# Tuning a minibinder against a hemerythrin-like protein

Our target is the hemerythrin-like domain-containing protein from Methylovorus sp. MM2.

Here is its sequence: MGHDLSETHPAKYLMGNHELVKELFKEYGILADRNVTEGKMLVANQICAELTVHTEAEEALIYPLAETVINNETVLKEAKVMHLSAGDLIAQIQSMDPEDPLLDAKVFVLGKYIEYCFTQEERRVLPTILETSAVVELGIELKAREAALLNSLSDADGSTGPKKLKAATAKMIKH

And here is the minibinder we start from: SRRRRQLEEEREADRRVADALREFAERLRERIERGPDDGGSDRWGQLLPVIERRAAGYERGVAEIDEELRR

Backbone model:
């Protein structure tokens, strides 16, 4: 019944963000394979920013609504643990030396974990959310919140500020 | 000399980063040109100028090193 609404609802926005993140992981791999260390660190920093902001917006806007319409606490608790675990990997990556021999492997593992997390969310959470009557307003709020959070993480040149990002990630792990 | 070699290495490193970022920008531009289709997000349009500015910064670095090497 709520099958086709994803193309006109905020799930399209969220799935577009999921695709952006997946493409950033592919870009990291390209730069790492070419030994373009400064470039791969730029991309890693952007990956961490996008995931932190995405998770924060979901916890602020999606999951409170999900609690009211999903009668399966296991799904919701598993999602919370997934967010905390991703946050731990993100924090580790943010504190690593660019020459650390485990850096590329950690980014790869984060990428695979995030693909799993996105798949679970798209399968088990989003369909129910898309059947709610407030779905258009939710899409607008998600977009606005993510834009504001990313802007708050930006330095004057438009790039992500590392100190600001570390603080945001630390808050994410706290929850 | 040791200094000339260091400058040449920095130039090559900056050029590699600039080229990689320009290729990334082109992939982003192609995605934007397909339009907002299934799962589209305007984050592509917001990310593109950031990537382009970073590439231009590395390109300026290359040009500055080129000028220093001519001395």
């Amino acid at each position: 019944m709520g099958h086709d609404l994803s193309e006109t609802h905020p799930a399209k926005y969220l799935m577009g963000n999921h695709e952006l993140v997946k493409e950033l992981f592919k870009e990291y791999g390209i730069l790492a394979d070419r030994n373009v260390t400064e470039g791969k660190m730029l991309v890693a920093n952007q990956i961490c920013a996008e995931l932190t902001v995405h998770t924060e917006a979901e916890e602020a806007l999606i999951y409170p609504l999900a609690e009211t319409v999903i009668n399966n606490e296991t799904v919701l608790k598993e999602a919370k643990v997934m967010h905390l675990s991703a946050g731990d990997l993100i924090a580790q990556i943010q504190s690593m030396d660019p020459e650390d021999p485990l850096l590329d492997a950690k980014v790869f593992v984060l990428g695979k974990y995030i693909e799993y997390c996105f798949t679970q969310e798209e399968r088990r959470v989003l369909p129910t959310i898309l059947e709610t009557s407030a779905v258009v307003e939710l899409g607008i709020e998600l977009k606005a919140r993510e834009a504001a959070l990313l802007n708050s993480l930006s330095d004057a040149d438009g790039s992500t500020g590392p100190k600001k990002l570390k603080a945001a990630t630390a808050k994410m792990i706290k929850h | 000399s040791r200094r000339r070699r260091q400058l040449e290495e920095e130039r090559e490193a900056d050029r590699r980063v600039a080229d990689a970022l320009r290729e990334f920008a082109e992939r982003l531009r192609e995605r934007i040109e397909r339009g907002p289709d299934d799962g589209g997000s305007d984050r592509w349009g917001q990310l593109l100028p950031v990537i382009e500015r970073r590439a231009a910064g590395y390109e300026r670095g290359v040009a500055e090193i080129d000028e220093e090497l001519r001395r």

All structures and binding effects here are computed, not measured, and may be mistaken.

## W44F

We begin in the binder's second helix, where W44 rests against target E19, L20 and E23. Replacing it with phenylalanine is predicted to be strongly advantageous, so this variant becomes the parent sequence, the design we build on next.

F44 keeps the same partners, and binder R31 gains a salt bridge to target E19. Perhaps the smaller ring fits better, though the contacts hardly explain so large an effect.

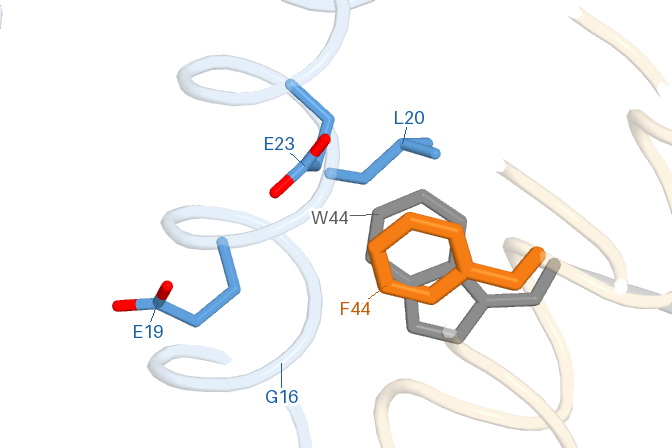
W44F, with the old side chain in gray, the new one in orange, and target G16, E19, L20 and E23 in blue. Only one of the repeated predictions is pictured each time, with dashes for its possible hydrogen bonds; some don't hold up in repeat predictions, and the text doesn't count them.

## R16E/R43K

Binder R16, in the first helix, hydrogen-bonds to the backbone of target R34. Binder R43, in the second, contacts target Y13, N17 and L20 and forms salt bridges with E50 and E146. Together, these replacements are predicted to be advantageous, and we keep both.

E16 only grazes target R34 and V36. K43 lies against target G16, N17 and L20, retaining a hydrogen bond to N17 but neither salt bridge. These contacts don't account for the gain, and we can't credit either replacement alone.

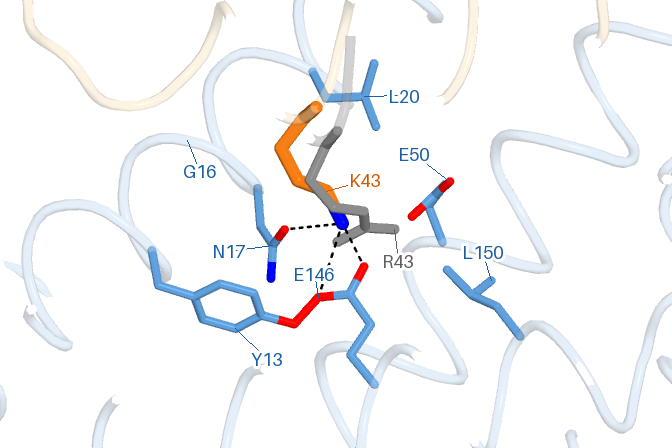
R43K among target Y13, G16, N17, L20, E50 and E146.

## G39D/V50L/R54Q

Next, G39 in the binder's loop brushes target K12 and G16. In the second helix, V50 skims target G158 and S159, and R54 leans on target L42. The combination is predicted to be tolerated, and the parent sequence stays as it is.

All the new side chains make only glancing contact, while binder K43 gains a salt bridge to target E50. Small gains and losses may cancel.

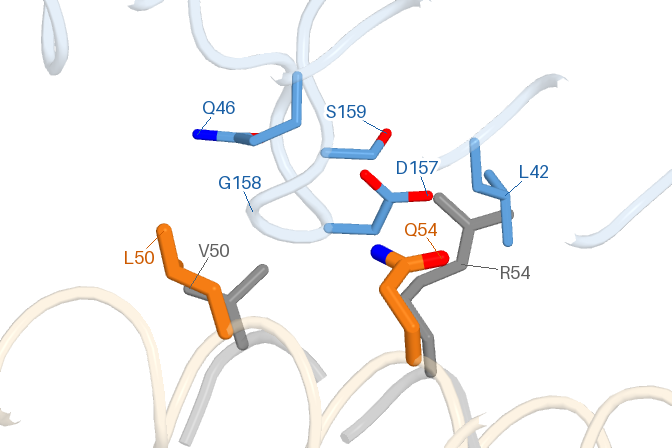
R54Q and V50L near target L42, Q46, G158 and S159.

## F24N

Now take F24, in the binder's first helix, whose ring sits against target L24 and E27. Asparagine here is predicted to be severely damaging, so we keep phenylalanine.

The variant can't be placed reliably on the target, leaving no new contacts to read. A short polar amide probably can't supply the ring's nonpolar surface.

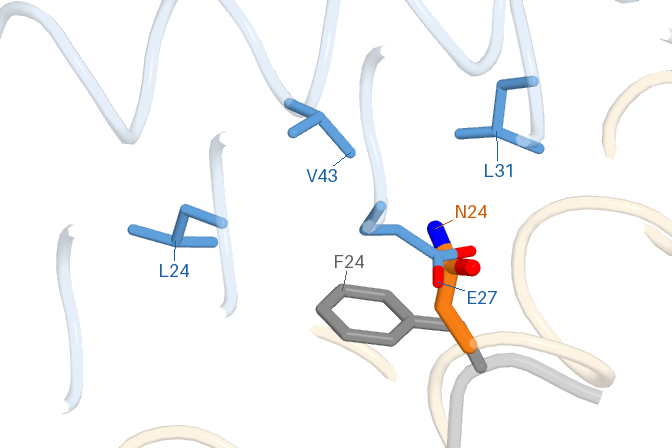
F24N, overlaid on the parent's pose, with target L24, E27, L31 and V43.

## V17T/G39I/D42E

Binder V17, in the first helix, contacts target V36, and loop residue G39 lightly touches target K12 and G16. Binder D42, in the second helix, sits near another acid, target E7. This variant is predicted to be advantageous and becomes the parent sequence.

T17 makes only light contact, but I39 settles against target K12, M15 and E19, and E42 forms a salt bridge with target K143. Binder R31 and K43 also pair with target E23 and E50, respectively. Added loop packing and better charge matching plausibly help, although we can't separate them.

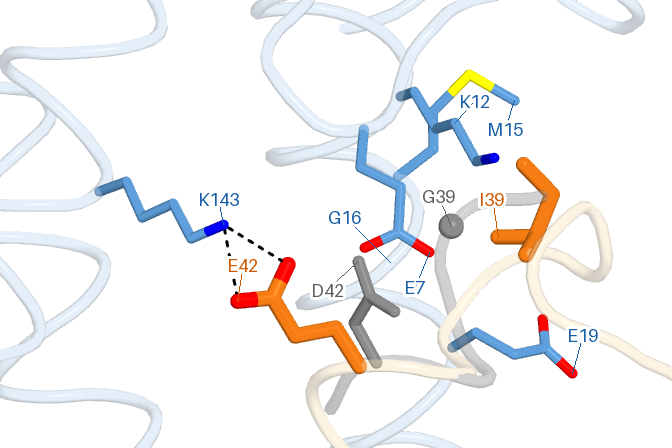
G39I and D42E with target E7, K12, M15, E19 and K143.

## F24N in the updated parent sequence

We return to F24N, with the binder's ring still lying on target L24 and E27. The replacement is again predicted to be highly damaging, and we set it aside.

This time N24 touches target I30 and neither of the ring's partners, which supports the idea that the original packing matters.

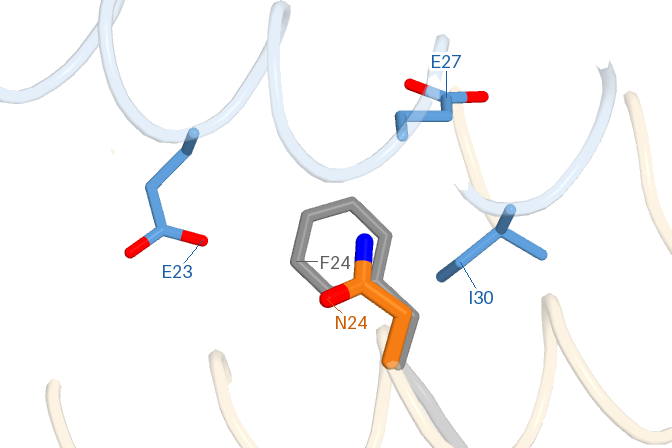
F24N, with the parent overlaid on the variant's pose, beside target E23, E27 and I30.

## I39P/E42D

Binder I39 covers target K12, M15 and E19, while binder E42 pairs with target K143. Proline and aspartate at these positions are predicted to be tolerated, but we don't adopt them.

P39 keeps the packing against target M15, and the shorter D42 loses the salt bridge and lies beside target E7. Apparently the lost contacts aren't essential.

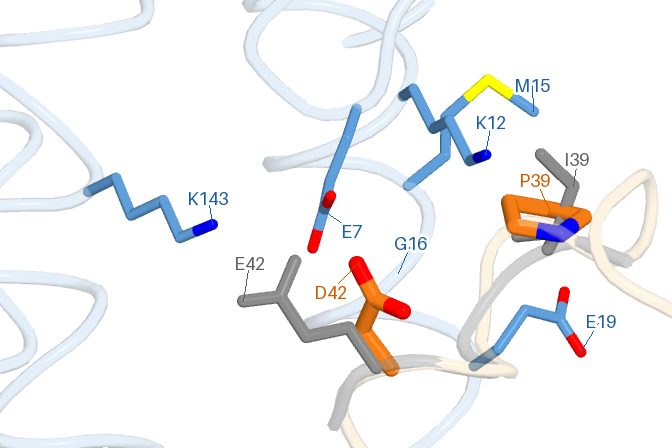
I39P and E42D near target E7, K12, M15, E19 and K143.

## D14Y/E23W/R27E

Along the first helix, binder D14 lies near the like charge of target E38, binder E23 pairs with target R34, and binder R27 pairs with target E27. Changing them together is predicted to be damaging, and the parent sequence stands.

Y14 scarcely reaches target E38, W23 finds no stable partner, and the binder's new E27 faces the target's E27. Trading salt bridges for repulsion is the likely cost.

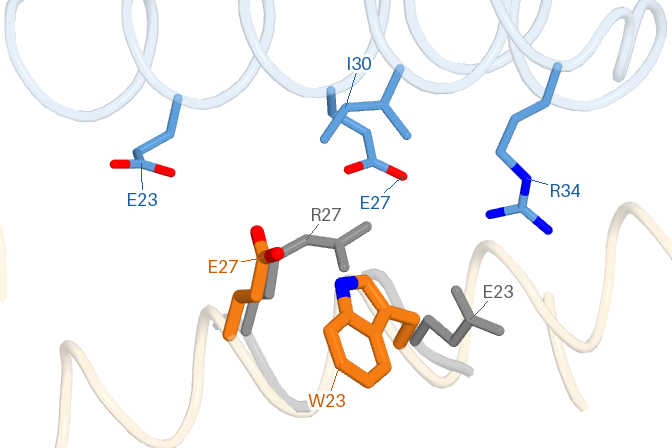
Binder R27E and E23W opposite target E23, E27, I30 and R34.

## I51R

I51, in the binder's second helix, makes only marginal contact with target L42. Arginine is predicted to be tolerated here, and isn't carried forward.

R51 forms a salt bridge with target E27 and a hydrogen bond with target Q46. Among other shifts, binder R27 loses its own bridge to E27, and binder F24 comes off target L24. This looks like an even exchange.

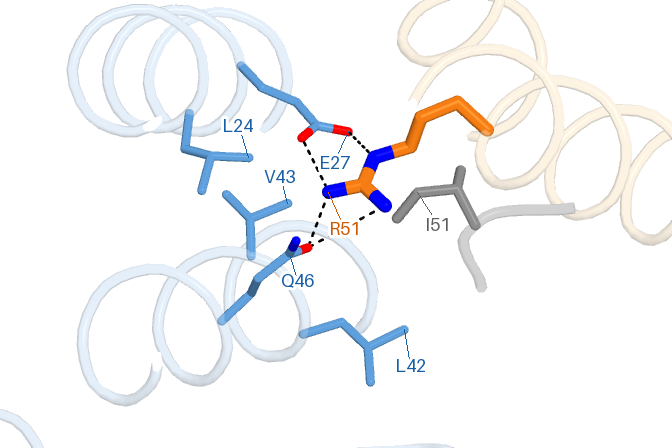
I51R with target L24, E27, L42, V43 and Q46.

## F24Q/R31E/I39L

Here binder F24 starts against target L24 and E27, first-helix R31 bridges to target E19 and E23, and I39 contacts target K12, M15 and E19. The variant is predicted to be severely damaging, and we drop it.

The binder is modelled in a different pose, with Q24 at target G158, E31 at target D157, and L39 without lasting contact. Losing the ring while reversing a charge that faced acids may undermine the original arrangement.

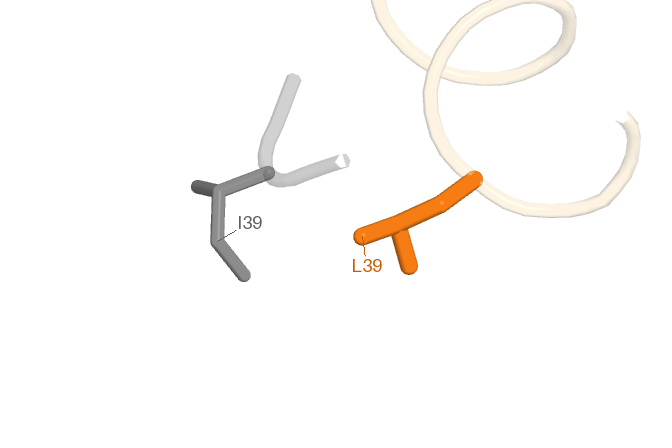
I39L, with the parent overlaid on the variant's pose and no target residue close enough to draw.

## E16N

Back in the first helix, binder E16 just brushes target V36. Its replacement by asparagine is predicted to be tolerated, leaving the parent sequence unchanged.

N16 touches V36 just as lightly, suggesting that the negative charge contributes little here.

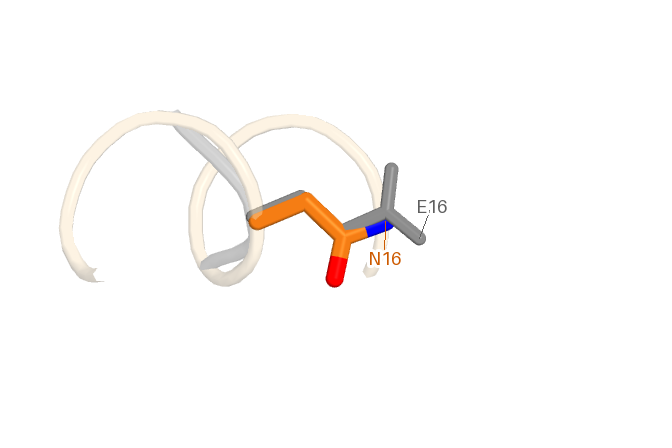
E16N, with no target residue near enough to show.

## F24Y/E42A/R54Y

Binder F24 rests on target L24 and E27, binder E42 pairs with target K143, and binder R54 lies against target L42. These replacements are predicted to be very damaging, and none is kept.

Y24 contacts target E23 and E27, leaving target L24. A42 can't form a salt bridge, and Y54 meets target L42 and S159. Since positions 42 and 54 accept other replacements, suspicion falls on the hydroxyl at 24, but this variant doesn't isolate it.

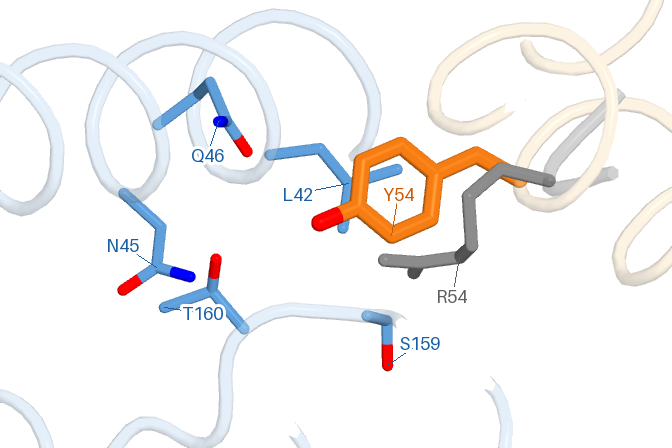
R54Y beside target L42, N45, Q46, S159 and T160.

## F24N/I51R

Now we combine familiar replacements, at binder F24, which contacts target L24 and E27, and binder I51, which grazes target L42. The pair is predicted to be strongly damaging, so the parent sequence holds.

N24 touches target E27 but not L24, and R51 again engages target E27 and Q46. Those polar contacts seemingly can't substitute for the ring.

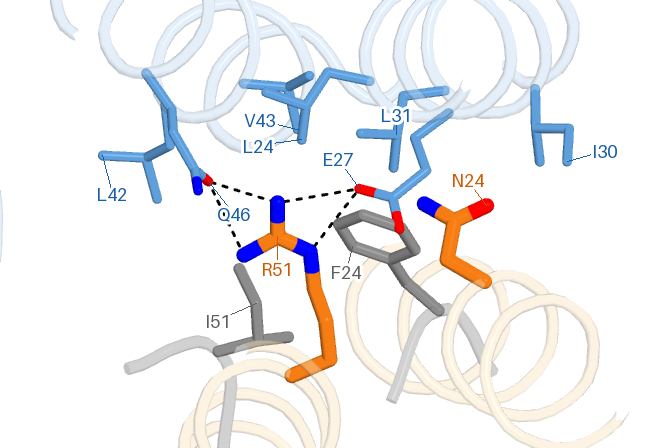
F24N and I51R among target L24, E27, I30, L42 and Q46.

## E52Q

E52, in the binder's second helix, has no consistent partner on the target. Glutamine is predicted to be tolerated, and we stay with the parent sequence.

Q52 has no partner either, which probably explains the indifference.

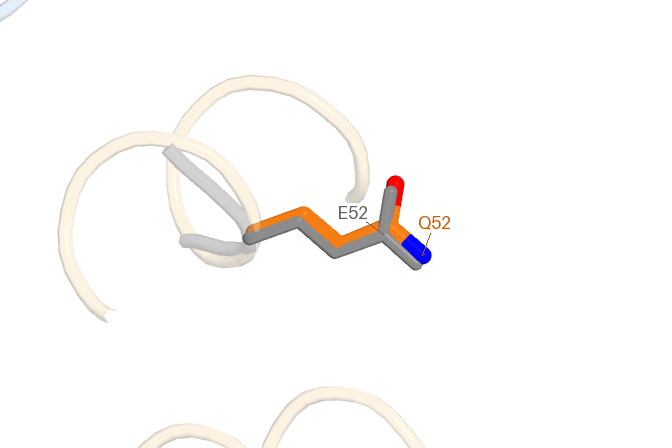
E52Q, with no target residue within drawing range.

## R27L/R31L/K43R

Binder R27 pairs with target E27, and binder R31 with target E19 and E23. Binder K43 contacts target N17 and L20 and bridges to E50. This set is predicted to be severely damaging, and we discard it.

No dependable pose emerges. Earlier designs dock with arginine at 43, so removing the positive charges facing the target's glutamates is the likelier cause.

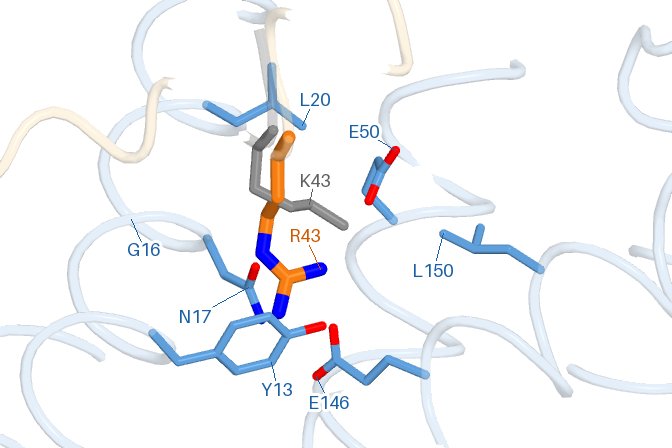
K43R, overlaid on the parent's pose, with target Y13, N17, L20, E50 and E146.

## F44Y/L47M/R53N

In the binder's second helix, F44 contacts target E19, L20 and E23, L47 contacts target L20 and Q46, and R53 hydrogen-bonds to the backbone of target D157. The variant is predicted to be highly damaging and isn't retained.

Y44 hydrogen-bonds to target E23 but leaves E19, M47 trades target L20 for L24, and N53 loses the backbone bond. Binder I39 also slips off target M15 and E19. Disturbed packing may be responsible, though we can't single out a replacement.

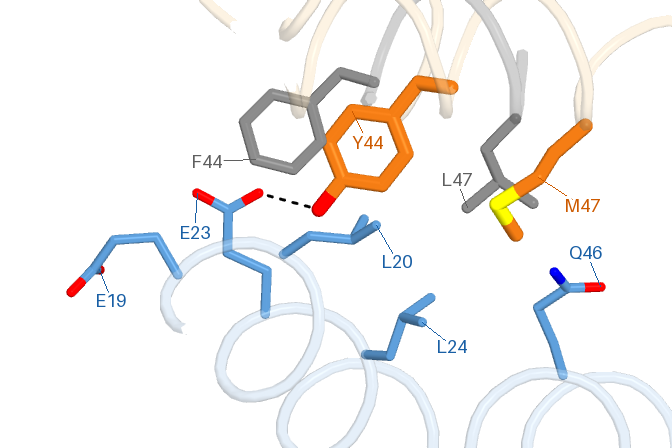
F44Y and L47M with target E19, L20, E23, L24 and Q46.

## R16E/V17T/G39I/D42E/R43K/W44F

Our best design overall carries these replacements, which together are predicted to be strongly advantageous over the start, with a confidently modelled interface.

Its sequence is: SRRRRQLEEEREADRETADALREFAERLRERIERGPDDIGSEKFGQLLPVIERRAAGYERGVAEIDEELRR

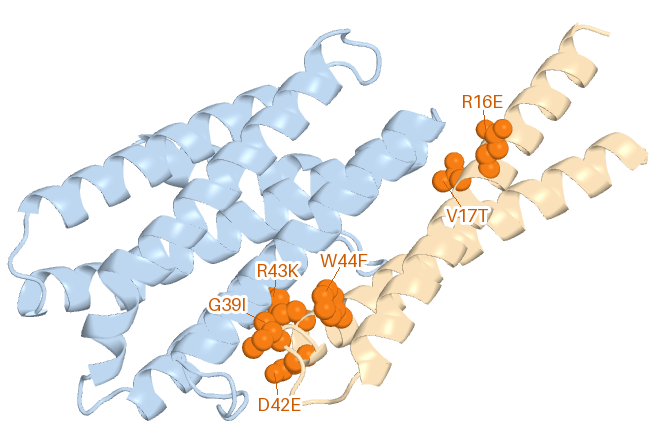
The final complex, with the target in pale blue, the binder in pale orange, and side chains that differ from the start as orange spheres.

So what does this target want? Most clearly, the predictions favor phenylalanine at binder position 24, against target L24 and E27, and at 44, against target E19, L20 and E23. The favored design also places binder L47 on target L20 and Q46, and a nonpolar loop residue at 39 against target M15.

Around that packing, the predictions favor complementary charges: binder R27 and R31 facing target E27, E23 and E19, and binder E23 facing target R34. The salt bridges from binder E42 and K43 look more negotiable, though the evidence on all these charges comes mostly from combined replacements. Binder positions 16, 51 and 52 leave room for variation.

Above all, the predictions argue against a small polar residue at binder position 24. More tentatively, they also disfavor tyrosine at 24 or 44, and removing or reversing the positive charges at 27 and 31.